Researcher: The target is a DUF4157 domain-containing protein from Pseudomonadota: MVDSAIIAHLFSVAAALSGYPAIAEPDRPLLRLLTPAALVEEVCPDAPSDCEKLVALYDRERHQVLISSDLDLQDAADNSFLVHEFVHVLEARQKGAAYQEDCVATLRSEREAYRVQNLYLGREGRQERHGGMLAHRVCSADQPGGSGTMKLEMAPAGPRDEQALEAFMQDLNRRDASPARRR

The starting minibinder is: DDPSVVRFVVKNNSGEPFDASYDSRSGEIRVRKKGISLVVPVPADPSARSVERAIKRLNRILLRLELLQ

Here is the predicted structure of the unmutated complex.
Amino acid sequence: MVDSAIIAHLFSVAAALSGYPAIAEPDRPLLRLLTPAALVEEVCPDAPSDCEKLVALYDRERHQVLISSDLDLQDAADNSFLVHEFVHVLEARQKGAAYQEDCVATLRSEREAYRVQNLYLGREGRQERHGGMLAHRVCSADQPGGSGTMKLEMAPAGPRDEQALEAFMQDLNRRDASPARRR
Amino acid sequence: DDPSVVRFVVKNNSGEPFDASYDSRSGEIRVRKKGISLVVPVPADPSARSVERAIKRLNRILLRLELLQ
């Protein structure tokens, strides 16, 4: 269990610096403290070295923030990672389905979160800055901007999957055509 | 080979492939790209949008990890 006063403060900071509306306590995500090993297992089970620098992450689908138990909540540098994720929480609430819907929206979202994180660090008198590689990241032509335009083409991985995939695709199409079974 | 698992390749707009699978026992979709593999729970009545959401989530996670390097 993390200190609720620090969490409330960091959400207030994220709202003030981002300009997104503040969020009332009942609407905040569940905060899950995980050891570094558990965090890696949850996010990168097949490529653990890719997650070695990951210390916090907002899981929008479960409305949870995963937090490394190694973070020291008395240290502004460590708290800046929570400020970053809390910007995403506020953004997701504000934007709904438009939140990080494509590559351009995702890059803009990360630029905003890093901007707020770095403003917080500056206000705390810290020298650390994050997100420098973001300045050079662009979206490729295969991830164009615009809402809901990802085109998905599905093919069986091998001959044994042909009939099963066709049945799966037909089932998906029936469910999309029938309002009575939606969830 | 598990008969409850359907394996397929999903291609984005440029034709770049993602490996994916659906496990009918768990109702879970797993997608993988660049060695990162995510498990996405599928609602009780999955849809084409469930697959789309899984791909979008994977791409968001991949970008976050890239920015940490």

Modeller: All structures and binding effects here are computed predictions, not experimental measurements.

Researcher: Can I order the binder with threonine in place of Asn12 and lysine in place of Ser37 without losing binding?

Modeller: Yes, predicted binding improves. On the first strand, Asn12 only grazes the target, while threonine packs against target Met150, plausibly through its methyl group. Loop position 37 gives up a hydrogen bond to target Asp46, but its neighbours Leu38 and Val39 settle against target Cys44 and Asp46. Either replacement could be responsible. This mutant becomes the parent, the best design so far and the one to build on.

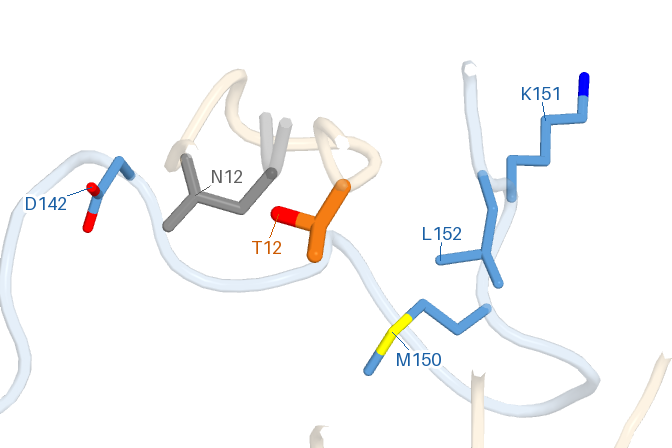
Threonine (orange) in place of Asn12 (gray), with target Asp142, Met150, Lys151 and Leu152 in blue. Each close-up shows one of several predicted models, with close polar atoms joined by dashes; only those that persist from model to model count as bonds in the text.

Researcher: Consider glutamate in place of Tyr22 and aspartate in place of Arg30. Do they raise, lower or preserve binding?

Modeller: They lower predicted binding sharply, leaving no reliable pose. In the parent's strands, Tyr22 rests on target Phe168 and Arg30 pairs with target Asp46. Acids would probably suit neither the hydrophobic ring nor the negative charge.

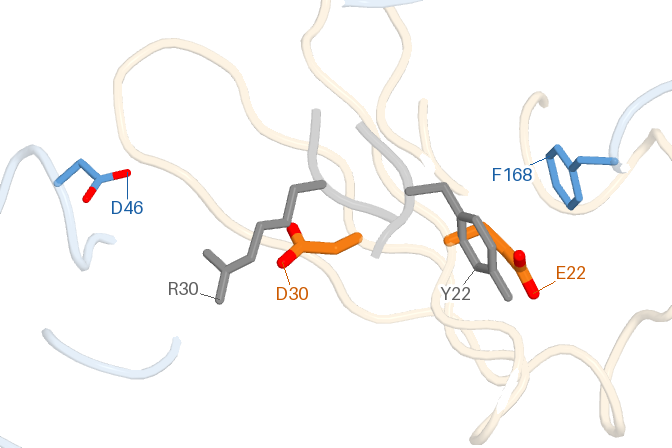
Glutamate in place of Tyr22 and aspartate in place of Arg30, with target Asp46 and Phe168.

Researcher: Choose one label for tryptophan in place of Arg7 with asparagine in place of Val10: beneficial, detrimental or neutral.

Modeller: Strongly detrimental in the prediction, with the binder's placement uncertain. The parent's Arg7 bonds through its backbone to target Ala157 and Asp161, while its Val10 lies against target Leu152 and Met154. A polar amide may fit that greasy patch poorly.

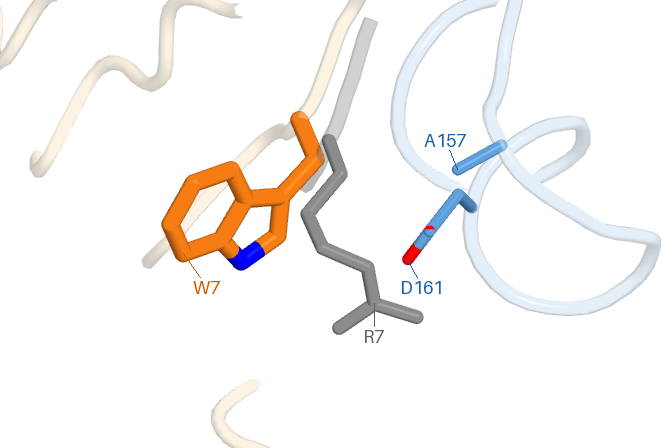
Tryptophan in place of Arg7, with target Ala157 and Asp161.

Researcher: Suppose someone put leucine in place of Arg30, lysine in place of Glu52 and methionine in place of Arg64. Would that be an upgrade?

Modeller: No, a large predicted downgrade, without a trustworthy pose. On the parent's helix, Glu52 bonds to the backbone of target Met150, and Arg64 forms salt bridges with target Glu85 and Glu110. Neutral side chains cannot keep those bridges or the one from Arg30 to target Asp46, which may explain the drop.

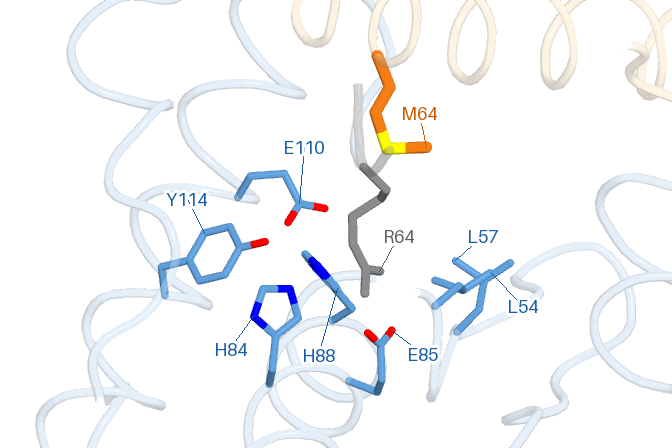
Methionine in place of Arg64, overlaid on the parent's pose, with target Leu57, Glu85 and Glu110.

Researcher: Can I safely order tryptophan in place of Thr12, leucine in place of Tyr22, tryptophan in place of Pro46 and histidine in place of Arg60?

Modeller: No, binding is expected to drop. In the parent these positions meet target Met150, Phe168, Arg175 and Glu61, respectively. Added bulk or a lost salt bridge could matter, but no dependable structure emerges to settle it.

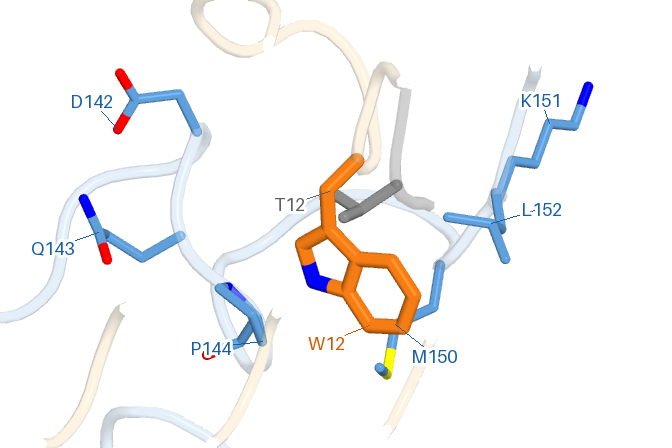
Tryptophan in place of Thr12, with target Pro144, Met150 and Leu152.

Researcher: Consider serine in place of Asn13 and arginine in place of Glu16. What happens to binding?

Modeller: It falls steeply in the model, and the pose is unresolved. The parent's loop residue Asn13 packs against target Lys151 and bonds to its backbone, whereas Glu16 has no steady partner. Serine may be too short to keep all of those contacts.

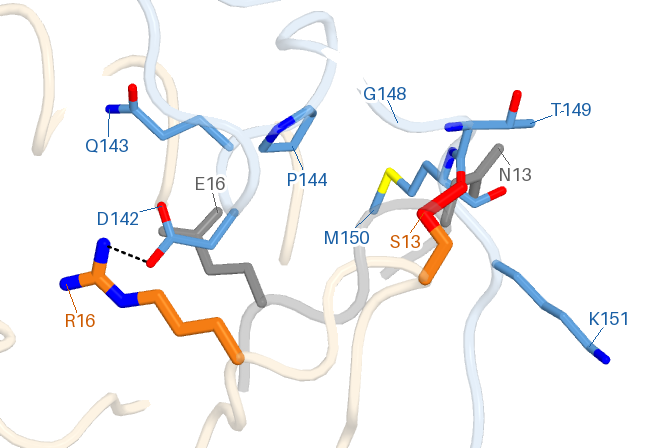
Serine in place of Asn13 and arginine in place of Glu16, with target Asp142, Pro144 and Lys151.

Researcher: Which label fits glycine in place of Lys11, glutamate in place of Arg60, and arginine in place of both Leu67 and Leu68?

Modeller: Strongly detrimental, as predicted, with no convincing complex. At the end of the parent's helix, Leu67 nestles against target Tyr114, Met133 and Leu134, and Leu68 against target Lys53 and Leu54. Charges probably suit that surface badly. Glutamate could also repel target Glu61, and glycine could loosen the strand paired with target Glu153.

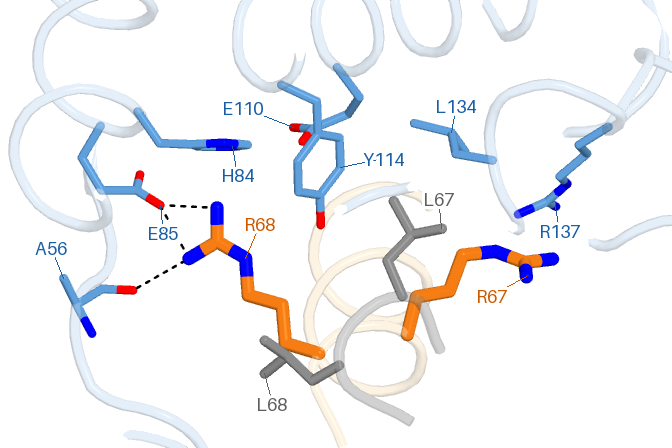
Arginine in place of Leu67 and Leu68, with target Glu110, Tyr114 and Leu134.

Researcher: Would lysine in place of Ser14 with histidine in place of Arg60 be an upgrade?

Modeller: No, a large computed downgrade, and the new contacts cannot be assigned. The parent's loop residue Ser14 bonds to the backbone of target Asp142, where lysine may be too bulky. Histidine, shorter and mostly neutral, is unlikely to keep the salt bridge to target Glu61.

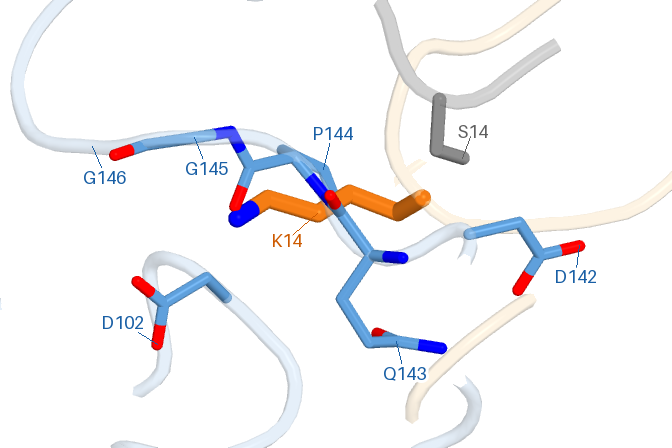
Lysine in place of Ser14, overlaid on the parent's pose, with target Asp142, Gln143 and Pro144.

Researcher: Can I order alanine in place of Pro41 and isoleucine in place of Leu63 without losing binding?

Modeller: Yes, predicted binding improves greatly, and this becomes the parent. Helix position 63 keeps target Thr106 but trades target Leu107 and Arg137 for Cys103, so isoleucine's earlier branch may fit better. Binder Arg60 gains hydrogen bonds to the backbone of target Tyr99 and Gln100. Ala41 only brushes target Arg62, though removing proline could relax the binder's fourth strand.

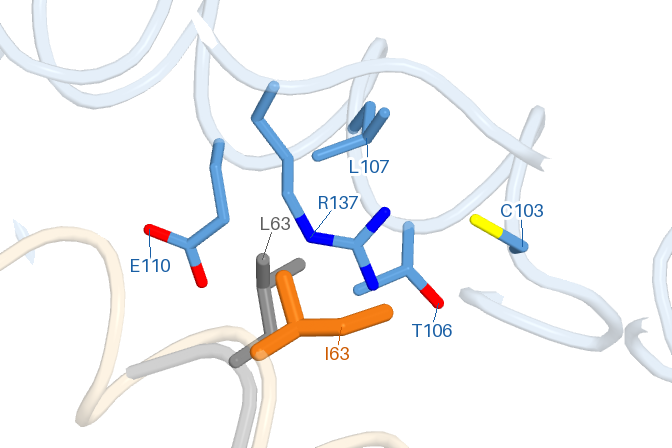
Isoleucine in place of Leu63, with target Cys103, Thr106, Leu107 and Arg137.

Researcher: Consider threonine in place of Ser14, asparagine in place of Ala41, valine in place of Pro46 and histidine in place of Lys56. Does binding rise, fall or hold?

Modeller: It is predicted to fall. Thr14 loses the hydrogen bond to target Asp142, and neighbouring Asn13 loses contacts with target Lys151, suggesting a less well seated loop. Position 46 moves from target Arg175 to Phe168, Asn41 finds no partner, and His56 stays on target Met150.

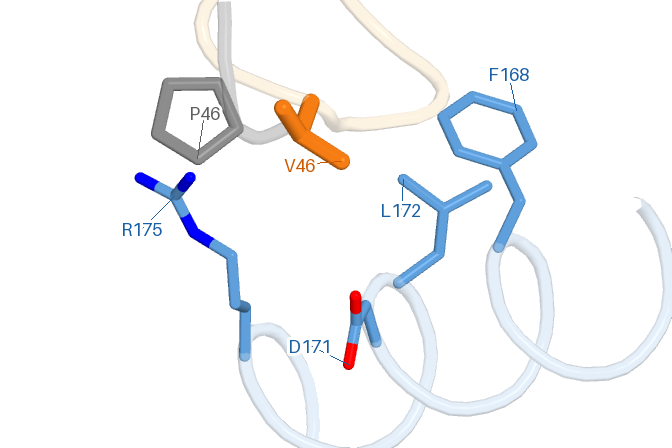
Valine in place of Pro46, with target Phe168 and Arg175.

Researcher: Choose a label for serine in place of Val39, asparagine in place of Ser47 and lysine in place of Arg53.

Modeller: Beneficial in the model, so all three join the parent. Where valine merely leans on target Asp46, serine hydrogen-bonds to it, and binder Arg30 and Arg32 gain salt bridges there. Polar partners plausibly suit that carboxylate better. Asn47 and Lys53 hardly reach the target.

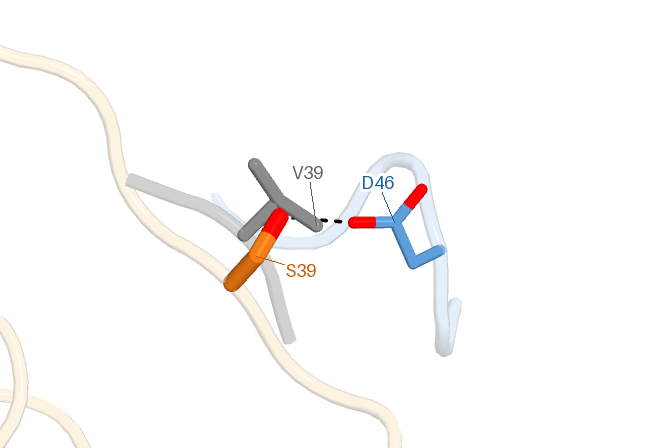
Serine in place of Val39, with target Asp46.

Researcher: Suppose someone put methionine in place of Ile29 and leucine in place of Ile63. An upgrade?

Modeller: No, a predicted downgrade. Strand position 29 still meets target Phe168, though adjacent Arg30 loses its bridge to target Asp46. Leu63 leaves target Cys103 and returns to Leu107 and Arg137. That supports a preference for isoleucine at 63 without isolating it.

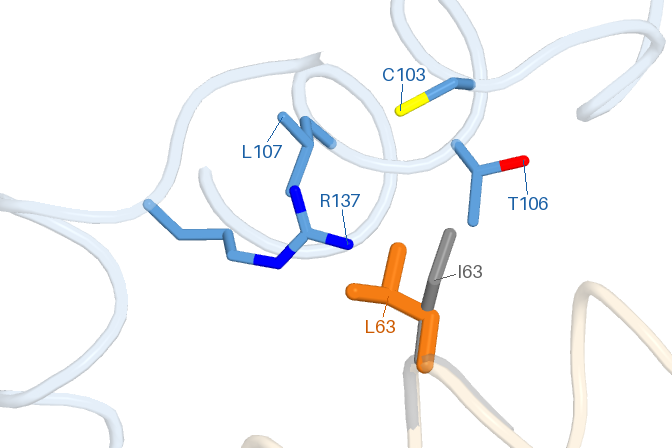
Leucine in place of Ile63, with target Cys103, Thr106, Leu107 and Arg137.

Researcher: Can I safely order arginine in place of Leu38 and lysine in place of Arg60?

Modeller: No, expected binding drops sharply. Position 38 exchanges packing on target Cys44 for a salt bridge with target Asp50. Lys60 turns from target Glu61 and Gln100 toward Leu57, Tyr58 and Tyr99, and binder Arg57 also lets go of target Glu61. Positive charge alone may not be enough at 60.

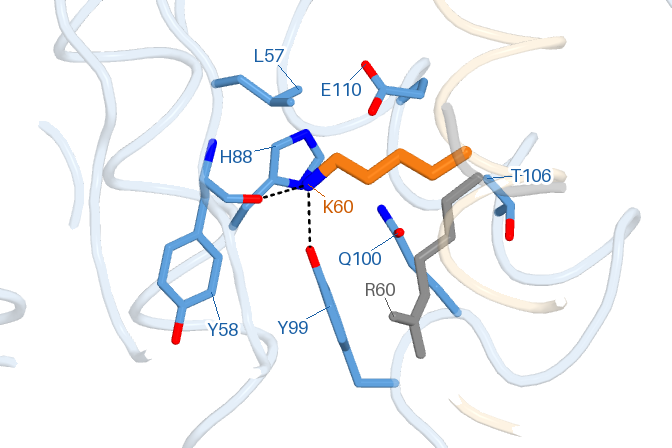
Lysine in place of binder Arg60, with target Leu57, Tyr58, Tyr99 and Gln100.

Researcher: Consider lysine in place of Arg49, methionine in place of Arg57 and glycine in place of Leu68. Do they raise, lower or preserve binding?

Modeller: They lower modelled binding greatly. Met57 forfeits the salt bridges to target Asp59 and Glu61, and Gly68 has no side chain to lay against target Lys53 and Leu54. Those losses are the likelier causes, since position 49 makes no steady contact either way.

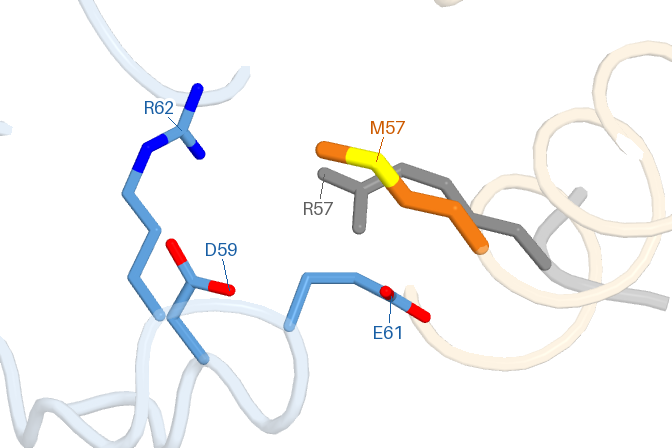
Methionine in place of Arg57, with target Asp59, Glu61 and Arg62.

Researcher: Which label fits tryptophan in place of Phe8, lysine in place of Val9, phenylalanine in place of Tyr22 and lysine in place of Arg49?

Modeller: Beneficial for predicted binding, making this the parent. Trp8 keeps target Met154, Leu165 and Phe168, and its larger ring also reaches Pro156. Lys9 retains the backbone bond to target Ala155, Phe22 stays on target Phe168, and Lys49 remains unengaged. Binder Glu16 and Phe18 gain contact with target Pro144. Broader packing may explain the gain, but no single replacement can be credited.

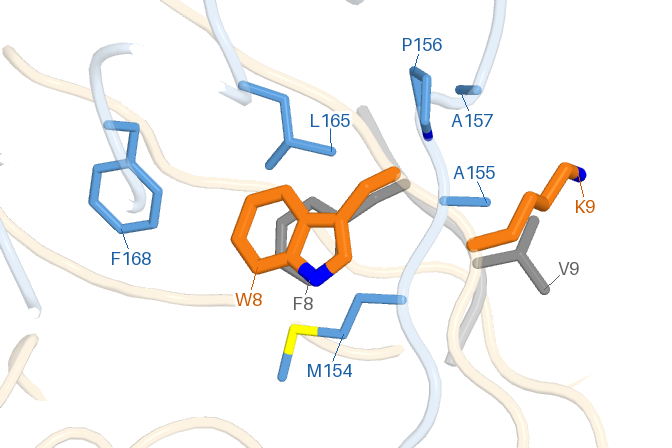
Tryptophan in place of Phe8 and lysine in place of Val9, with target Met154, Ala155, Pro156, Leu165 and Phe168.

Researcher: Would phenylalanine in place of Trp8, serine in place of Asn47, and leucine in place of both Glu52 and Glu66 be an upgrade?

Modeller: No, a large predicted downgrade. Phe8 no longer reaches target Pro156, and Leu66 cannot keep the salt bridge with target Arg137. These losses may outweigh the new contact between Leu52 and target Leu152. Position 47 stays peripheral.

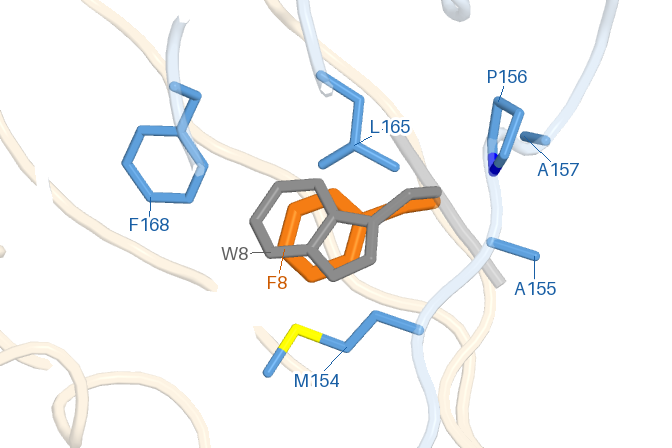
Phenylalanine in place of Trp8, with target Met154, Pro156, Leu165 and Phe168.

Researcher: Can I order tyrosine in place of Val10, glutamine in place of Glu28 and tryptophan in place of Glu52 without losing binding?

Modeller: No, computed binding drops steeply. Tyr10 adds target Met154 and Trp52 adds target Pro144 and Leu152, but binder Thr12, Glu16 and Phe18 lose contacts in that same patch, suggesting crowding. Gln28 also gives up a salt bridge with target Arg62.

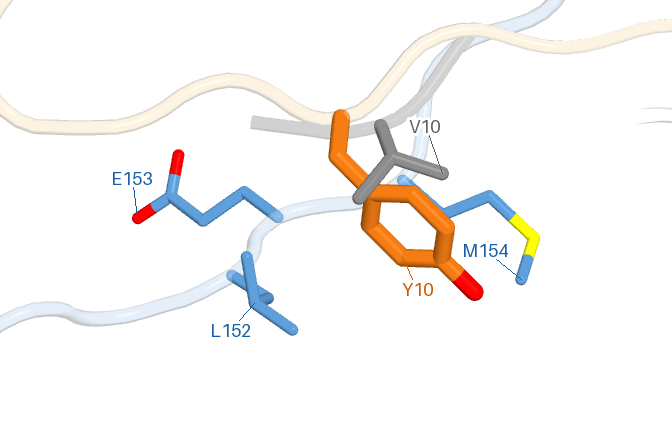
Tyrosine in place of Val10, with target Leu152, Glu153 and Met154.

Researcher: Which design comes out best?

Modeller: The current parent, predicted to bind far better than the start. It carries Trp8, Lys9, Thr12, Phe22, Lys37, Ser39, Ala41, Asn47, Lys49, Lys53 and Ile63, and its interface is modelled with confidence. Its sequence is: DDPSVVRWKVKTNSGEPFDASFDSRSGEIRVRKKGIKLSVAVPADPNAKSVEKAIKRLNRILIRLELLQ

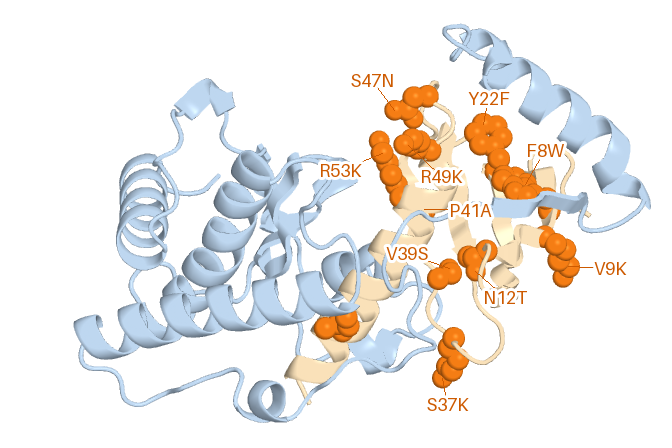
The final complex, with the target pale blue, the binder pale orange and side chains that differ from the start as orange spheres.

Researcher: What does this target want from a binder?

Modeller: The replacements come in groups, so individual preferences are inferences. The predictions favor a first strand whose backbone pairs with target residues 151 to 157, with tryptophan at 8 and compact side chains at 10 and 12 covering the hydrophobic surface. They favor keeping binder Asn13 and Ser14, an aromatic ring at 22 against target Phe168, and polar or basic partners at 30, 32 and 39 for target Asp46.

Along the binder's helix, they favor arginines at 57, 60 and 64 facing the target's acids, isoleucine at 63, glutamate at 66 for target Arg137, and leucines at 67 and 68. They disfavor removing those salt bridges, putting charged or polar groups at 10, 22, 67 or 68, and crowding positions 10, 12 and 52 with large rings.